Biochemist: The target is an HSF-type DNA-binding domain-containing protein from Thlaspi arvense: MVQSFQSGLNSFFVRLYQIVDDPSSDSIVSWSQTNDSFVLWDLGAFRTRILPKSTEFGRNISEFVSELRYQRFKQFGRFEFGRRDFVKSKLLKKKVEMFDAKRQAKKAKAKAKKARKQVENLFQNLQI

The starting binder is a nanobody, numbered sequentially along its chain: EVQLVESGGGLVQAGGSLRLSCVASGITLSDYPTAWYRQPPGNERDWVATILDSQTNYADSVKGRFTVSRDNAKNTLYLQMNSLEPEDTATYYCWDQQYDIWGQGTLVTVSS

Predicted starting complex, target first:
Amino acid sequence: MVQSFQSGLNSFFVRLYQIVDDPSSDSIVSWSQTNDSFVLWDLGAFRTRILPKSTEFGRNISEFVSELRYQRFKQFGRFEFGRRDFVKSKLLKKKVEMFDAKRQAKKAKAKAKKARKQVENLFQNLQI
Amino acid sequence: EVQLVESGGGLVQAGGSLRLSCVASGITLSDYPTAWYRQPPGNERDWVATILDSQTNYADSVKGRFTVSRDNAKNTLYLQMNSLEPEDTATYYCWDQQYDIWGQGTLVTVSS
Repeated sequence: MVQSFQSGLNSFFVRLYQIVDDPSSDSIVSWSQTNDSFVLWDLGAFRTRILPKSTEFGRNISEFVSELRYQRFKQFGRFEFGRRDFVKSKLLKKKVEMFDAKRQAKKAKAKAKKARKQVENLFQNLQI
Repeated sequence: EVQLVESGGGLVQAGGSLRLSCVASGITLSDYPTAWYRQPPGNERDWVATILDSQTNYADSVKGRFTVSRDNAKNTLYLQMNSLEPEDTATYYCWDQQYDIWGQGTLVTVSS
């Protein structure tokens, strides 16, 4: 837990990286030409297609921009944002993938534990 | 009163080139993203390219073959299409984010 957060990654950073680096969203949001910032190309589609699937970003564009500011992103234009350590790189991509894999494994464990507790409660109710 | 008008479509052989134009009236294209989309026959509208200031972005299928540009003095968006393939056959539309408006489209047919 602590070691992964000392690398500067968190759920917001990881989700943002995934969306910006995903070619399927390039019409909506992508890396800038210099690969050291990102551009919001289509605010409407970002609101309707990206935000509902990304709880880390908030519910609307205003909340997303506020979160970017809170996460210390700078604004370089009306639709362009960046942070020094948020860049297109193979190394960072691997770190993001590892962080996400660890998070998904942790979620799977929690789900299994919850399901087991529900079964245990059912058995106790049947004995009573 | 506000409209986008595409032109420059036509029939071209594979390997050929076309330049599409999109002239805006009633709006100014300079401050917001503007884009090209295309709709192949019987399919949904697909994104092609977007420009904002000097920043451009392209769909993978057209990278290196298509170039989007904008002439602010003429209030016109362009799409230079090179090395055309039959799969590029579609009606091409320009789109403006500020007003969320589309042009009427211009048909490009690429024959083999």

Where do they meet?

Structural biologist: The site centres on target W41 and F79, with polar neighbours including D26, S27, Q33, D42, R78 and E80. The nanobody uses all three CDR loops and framework W47. Every structure and binding effect here comes from computation, not measurement.

Biochemist: Is P33I with Q97M an upgrade over the parent, our best design so far?

Structural biologist: No, it's a large predicted downgrade. In the parent, CDR1's P33 rests against target W41 and F79, while CDR3's Q97 hydrogen-bonds to the backbone of target L43. Methionine lacks that amide, and the mutant has no reliable placement.

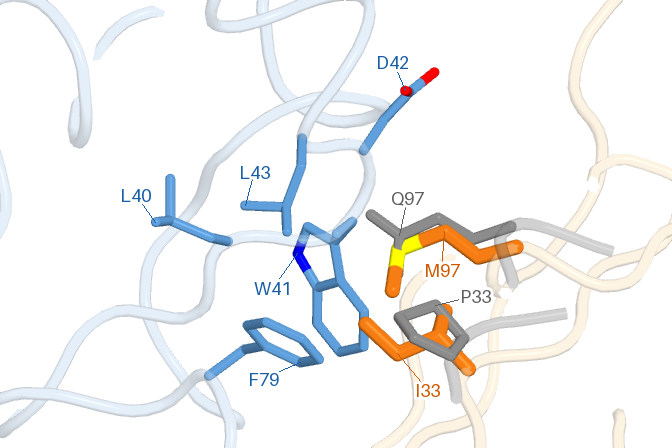
P33I and Q97M near target W41, L43 and F79, with old side chains gray, new ones orange and target residues blue. Dashes in these pictures mark polar contacts in a single prediction; some don't hold up in repeat predictions, and the text doesn't count them.

Biochemist: What is the net effect of D31N with Q55R?

Structural biologist: A large loss in predicted binding. CDR1's D31 only grazes the target, but CDR2's Q55 contacts target W41 and hydrogen-bonds to E80. Arginine could in principle pair with that glutamate, yet no convincing complex emerges.

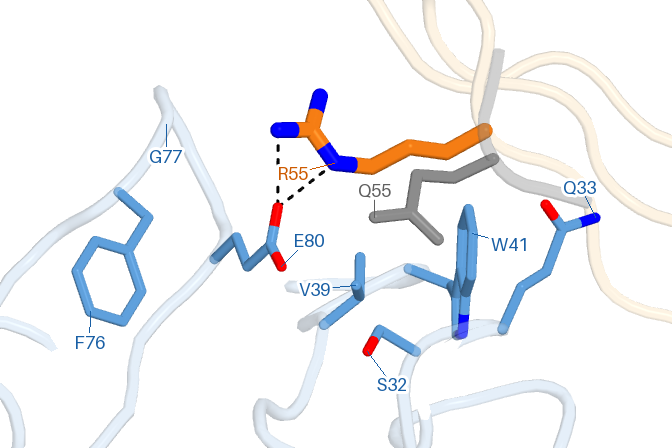
Q55R near target W41 and E80.

Biochemist: What's the verdict on Y32D with W95H?

Structural biologist: Unfavorable: much weaker predicted binding. CDR1's Y32 hydrogen-bonds to target R78 and lies against it and F79; CDR3's W95 meets target D42. Both replacements shrink side chains, which may explain the uncertain docking.

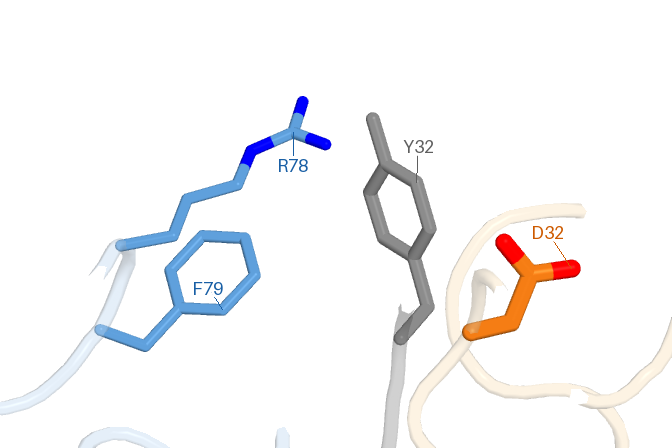
Y32D beside target R78 and F79.

Biochemist: True or false: Y32D with P33M would cost binding.

Structural biologist: True, the predicted loss is large, with no dependable pose. The mutant gives up neighbouring rings that both touch target F79, plausibly spoiling a close fit.

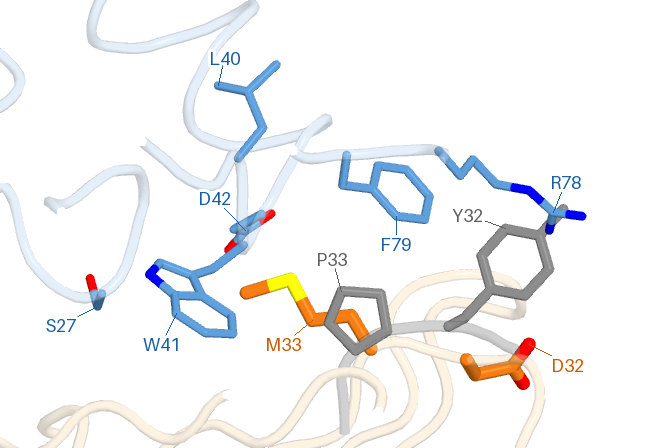
Y32D and P33M overlaid on the parent's pose, near target W41, R78 and F79.

Biochemist: If built, would D31I with L52H beat the parent?

Structural biologist: Probably not; it's predicted to fall short. CDR2's L52 sits against target W41 and F79, whereas the more polar histidine hydrogen-bonds to target D36 in a different pose. Binder I31 finds no lasting partner.

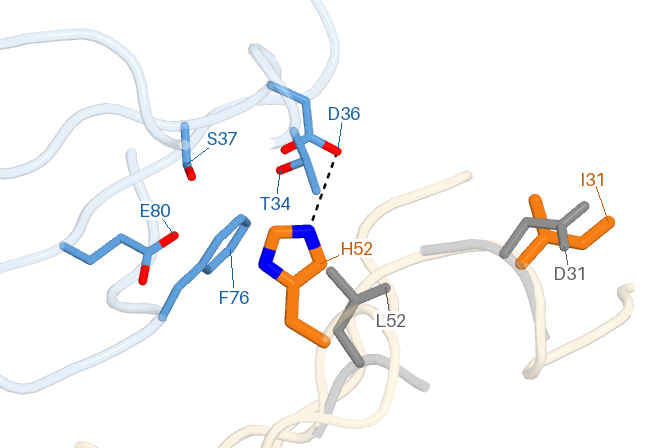
D31I and L52H near target D36 and F76, with the parent overlaid on the new pose.

Biochemist: Is D31K with W95Y favorable or unfavorable?

Structural biologist: Unfavorable, as modelled. Lysine reaches target R78 but brings positive charges together. Tyrosine loses the tryptophan's contact with target D42, and binder N57's hydrogen bond to target S30 disappears.

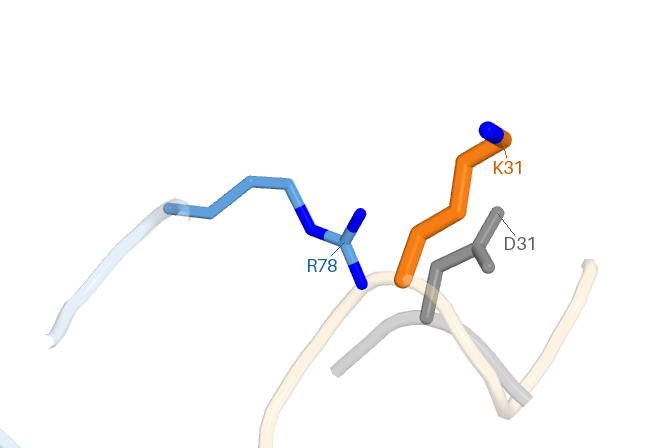
D31K beside target R78.

Biochemist: Is Y32R with I51T an upgrade?

Structural biologist: No, a steep predicted downgrade, with no trustworthy pose. CDR2's I51 only brushes target W41, while arginine replaces an aromatic partner of target R78 with a potentially repulsive charge. Their effects can't be separated.

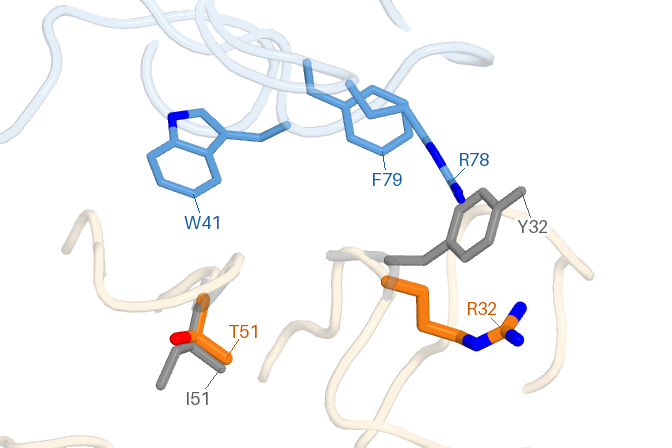
Y32R and I51T overlaid on the parent's pose, near target W41, R78 and F79.

Biochemist: What's the net effect of P33I with L52M?

Structural biologist: A heavy computed loss, leaving the docking unresolved. Both original residues nestle against target W41 and F79. The replacements remain hydrophobic, so shape probably matters too.

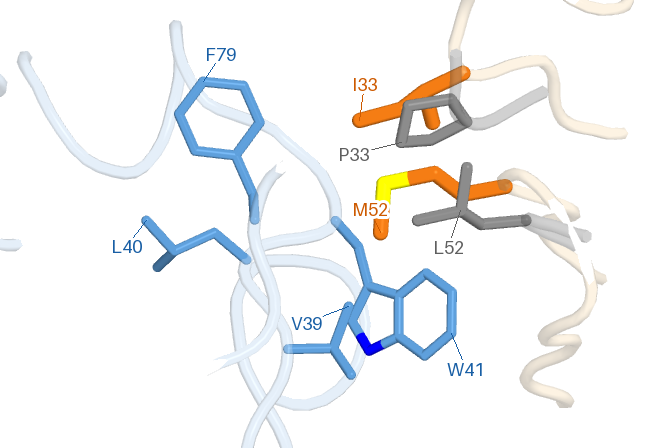
P33I and L52M near target W41 and F79.

Biochemist: Your verdict on S54D with Y58N, in CDR2?

Structural biologist: Much weaker predicted binding, without a credible pose. Binder S54 just skims target Q33 and binder Y58 has no steady partner, so the contacts don't explain this.

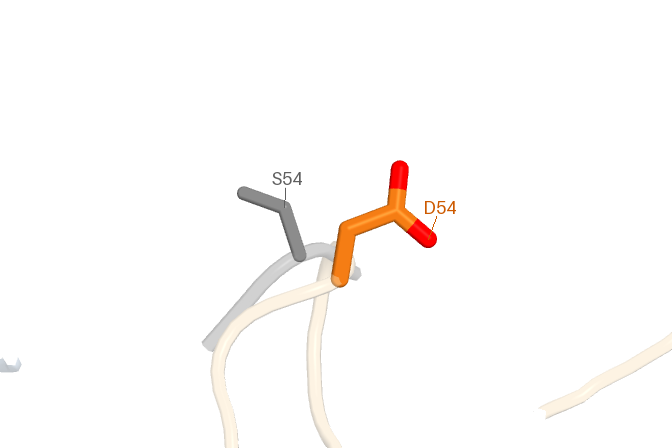
S54D overlaid on the parent's pose.

Biochemist: True or false: Y32V with Q97L sacrifices binding.

Structural biologist: True, the expected loss is severe, and placement is uncertain. These hydrocarbon side chains cannot reproduce the parent's hydrogen bonds to target R78 and the L43 backbone.

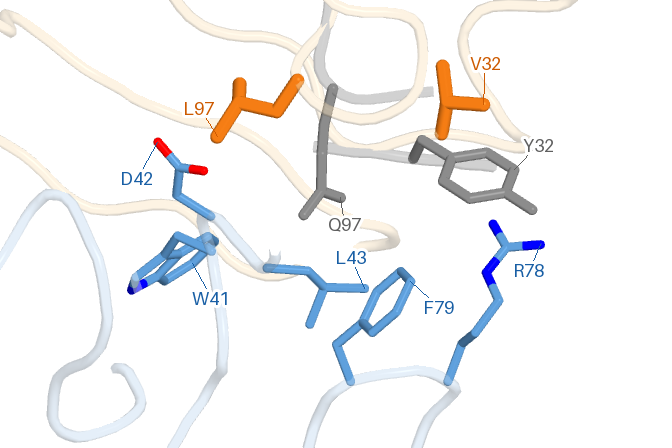
Y32V and Q97L near target L43, R78 and F79.

Biochemist: Would a T56L, Q97H mutant beat the parent?

Structural biologist: Probably not; it's predicted to fall far short, with no settled pose. Leucine removes the hydroxyl of CDR2's T56, which hydrogen-bonds to target Q33. Histidine is polar but may not match glutamine's geometry at target L43.

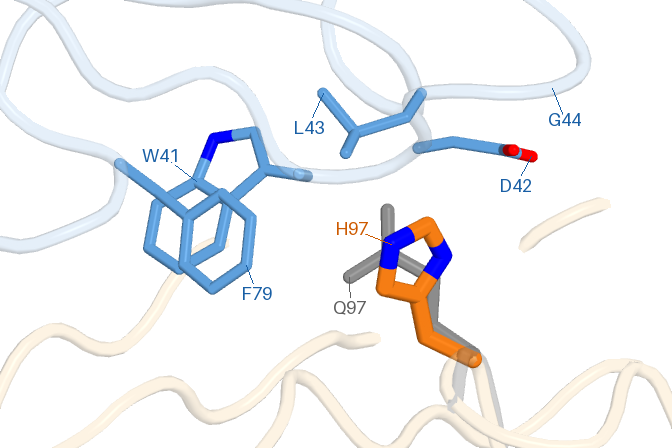
Q97H overlaid on the parent's pose, near target D42 and L43.

Biochemist: Favorable or unfavorable: T50I with Q97L?

Structural biologist: Strongly unfavorable in the prediction, which cannot place the mutant reliably. CDR2's T50, against target W41, becomes bulkier and nonpolar, while the binder's amide at target L43 disappears. Either could matter.

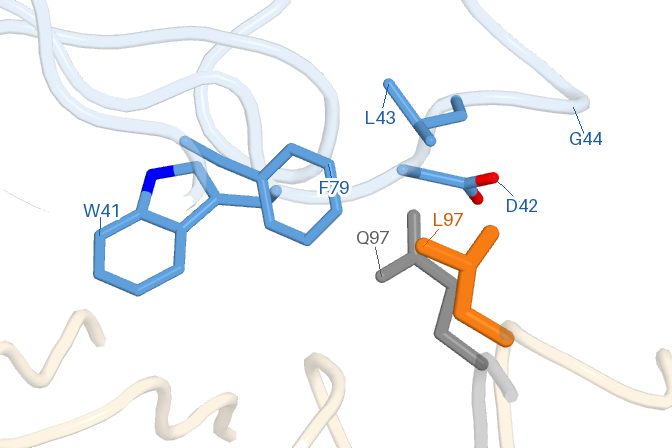
Q97L near target D42 and L43.

Biochemist: Is Y32I with W95F an upgrade?

Structural biologist: No, a major computed downgrade, with no clear binding mode. Isoleucine lacks the ring and hydroxyl presented to target R78, and phenylfalanine offers target D42 less surface than tryptophan.

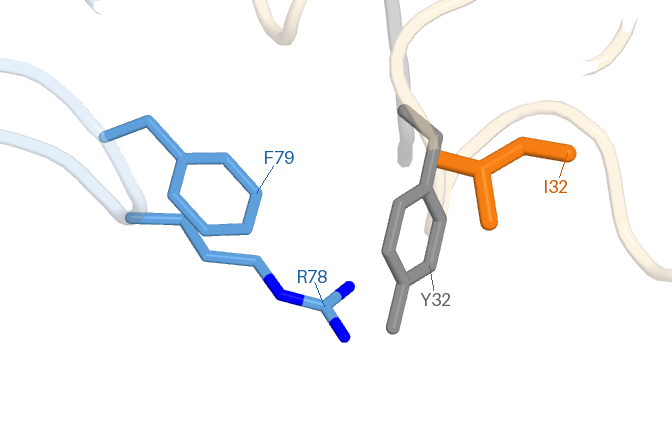
Y32I beside target R78 and F79.

Biochemist: What is the net effect of T56E with Y58R?

Structural biologist: A predicted gain, making this mutant the parent. Binder position 56 now hydrogen-bonds to target Q33 through its own backbone, and binder Q55 also meets Q33. However, binder R58 has no steady contact and N57 loses its bond to target S30, so the cause is unclear.

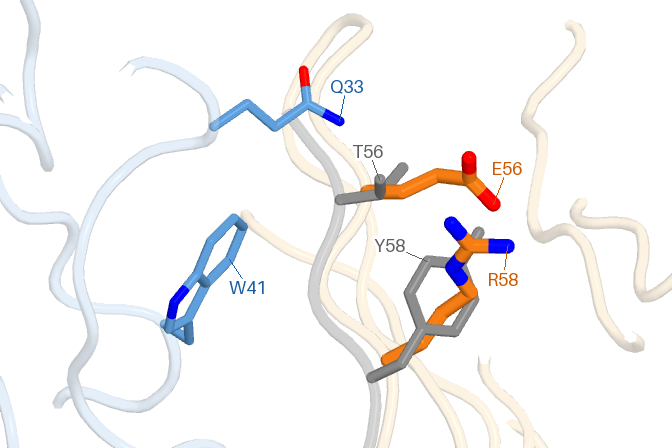
T56E and Y58R with target Q33 and W41.

Biochemist: What's the verdict on D31Y with L52M?

Structural biologist: Far weaker predicted binding. In this parent, D31 forms a salt bridge with target R78, which tyrosine merely leans against. Methionine still touches target W41 and F79. Lost charge pairing, added bulk or methionine's flexibility might contribute.

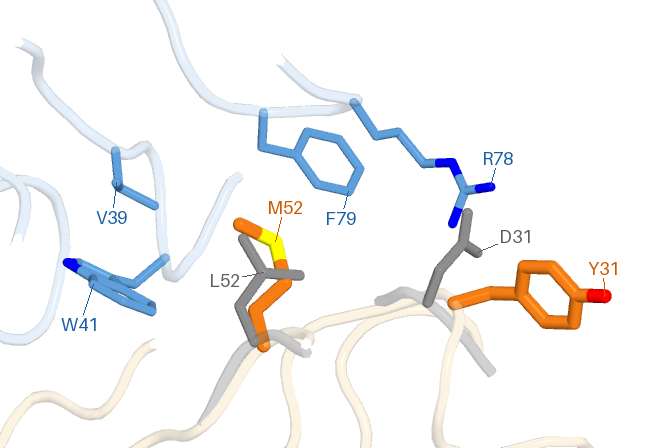
D31Y and L52M near target W41, R78 and F79.

Biochemist: True or false: D31G with T50N would cost binding.

Structural biologist: False; predicted binding improves, and both replacements carry forward. Glycine gives up the salt bridge, but asparagine keeps contact with target W41 and adds a hydrogen bond to the target's S27 backbone. Binder N57 regains target S30, and binder D60 no longer crowds the like-charged target D26. Together, these may outweigh the loss.

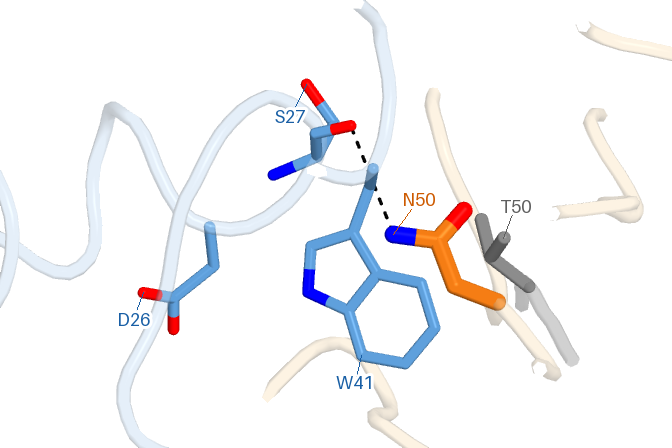
T50N near target D26, S27 and W41.

Biochemist: If built, would P33K with L52Y beat that parent?

Structural biologist: Probably not; it's expected to fall far short, and no reliable complex forms. A charge and a larger ring replace compact nonpolar residues at target W41 and F79, probably fitting poorly.

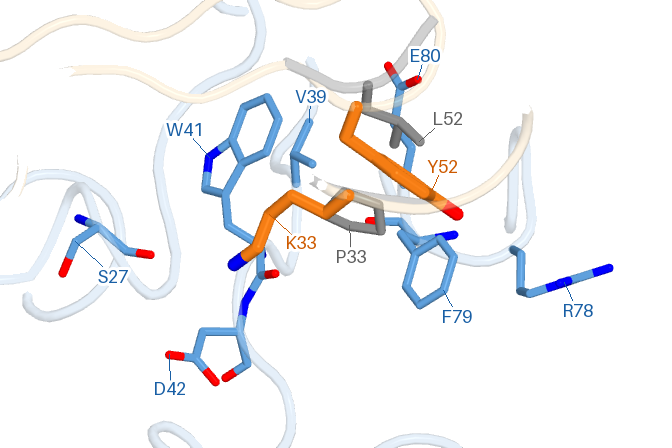
P33K and L52Y overlaid on the parent's pose, near target W41 and F79.

Biochemist: Is T34S with E56W favorable or unfavorable?

Structural biologist: Favorable as computed, so this becomes the parent. Tryptophan's broad surface lies against target Q33, replacing the backbone hydrogen bond. Binder N50 gains a bond to the target's D26 backbone, while binder Q55 loses its bond to target E80. CDR1's position 34 has no steady contact either way, but could act indirectly.

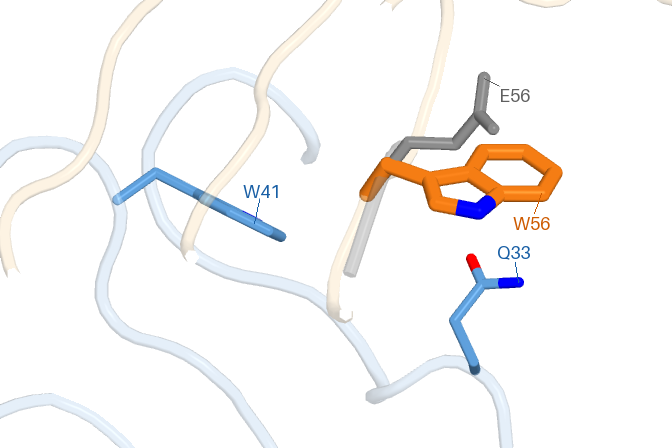
E56W with target Q33 and W41.

Biochemist: Is Q55L with W56T an upgrade?

Structural biologist: No, it's a predicted sideways move. Binder Q55 touches target S32 and V39 and hydrogen-bonds to the Q33 backbone; leucine instead meets target E80. Threonine trades tryptophan's packing for hydrogen bonds to target Q33, perhaps compensating. The parent stays.

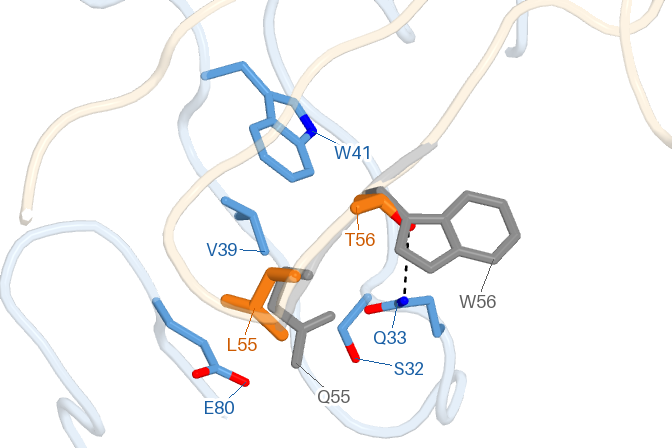
Q55L and W56T near target S32, Q33, V39 and E80.

Biochemist: Which design is best overall?

Structural biologist: The one carrying D31G, T34S, T50N, T56W and Y58R, predicted to bind far better than the start, with a confidently modelled interface: EVQLVESGGGLVQAGGSLRLSCVASGITLSGYPSAWYRQPPGNERDWVANILDSQWNRADSVKGRFTVSRDNAKNTLYLQMNSLEPEDTATYYCWDQQYDIWGQGTLVTVSS

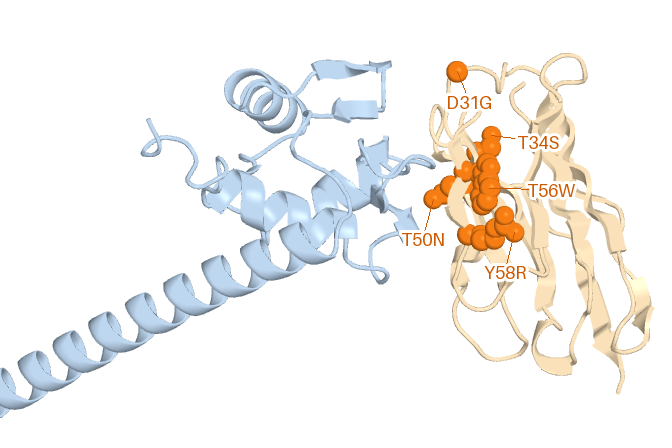
The final complex, with the target pale blue, the binder pale orange and changed side chains as orange spheres.

Biochemist: So what does this target want?

Structural biologist: The predictions favor compact, nonpolar P33 and L52 against target W41 and F79, aromatic Y32 at target R78, W95 at target D42, and Q97 at target L43. Every mutant altering these fares worse, though replacements always come in pairs, so none is judged alone.

Around that core, they favor W47 against target D26 and S27, with the amides N50 and N57 bonding to the backbone there. Binder positions 55 and 56, near target Q33, accept either packing or hydrogen-bonding side chains, and position 31 can be glycine. They argue against positive charge beside target R78, stripping the binder's contacting aromatics, and assuming that one hydrophobic shape can stand in for another over target W41 and F79.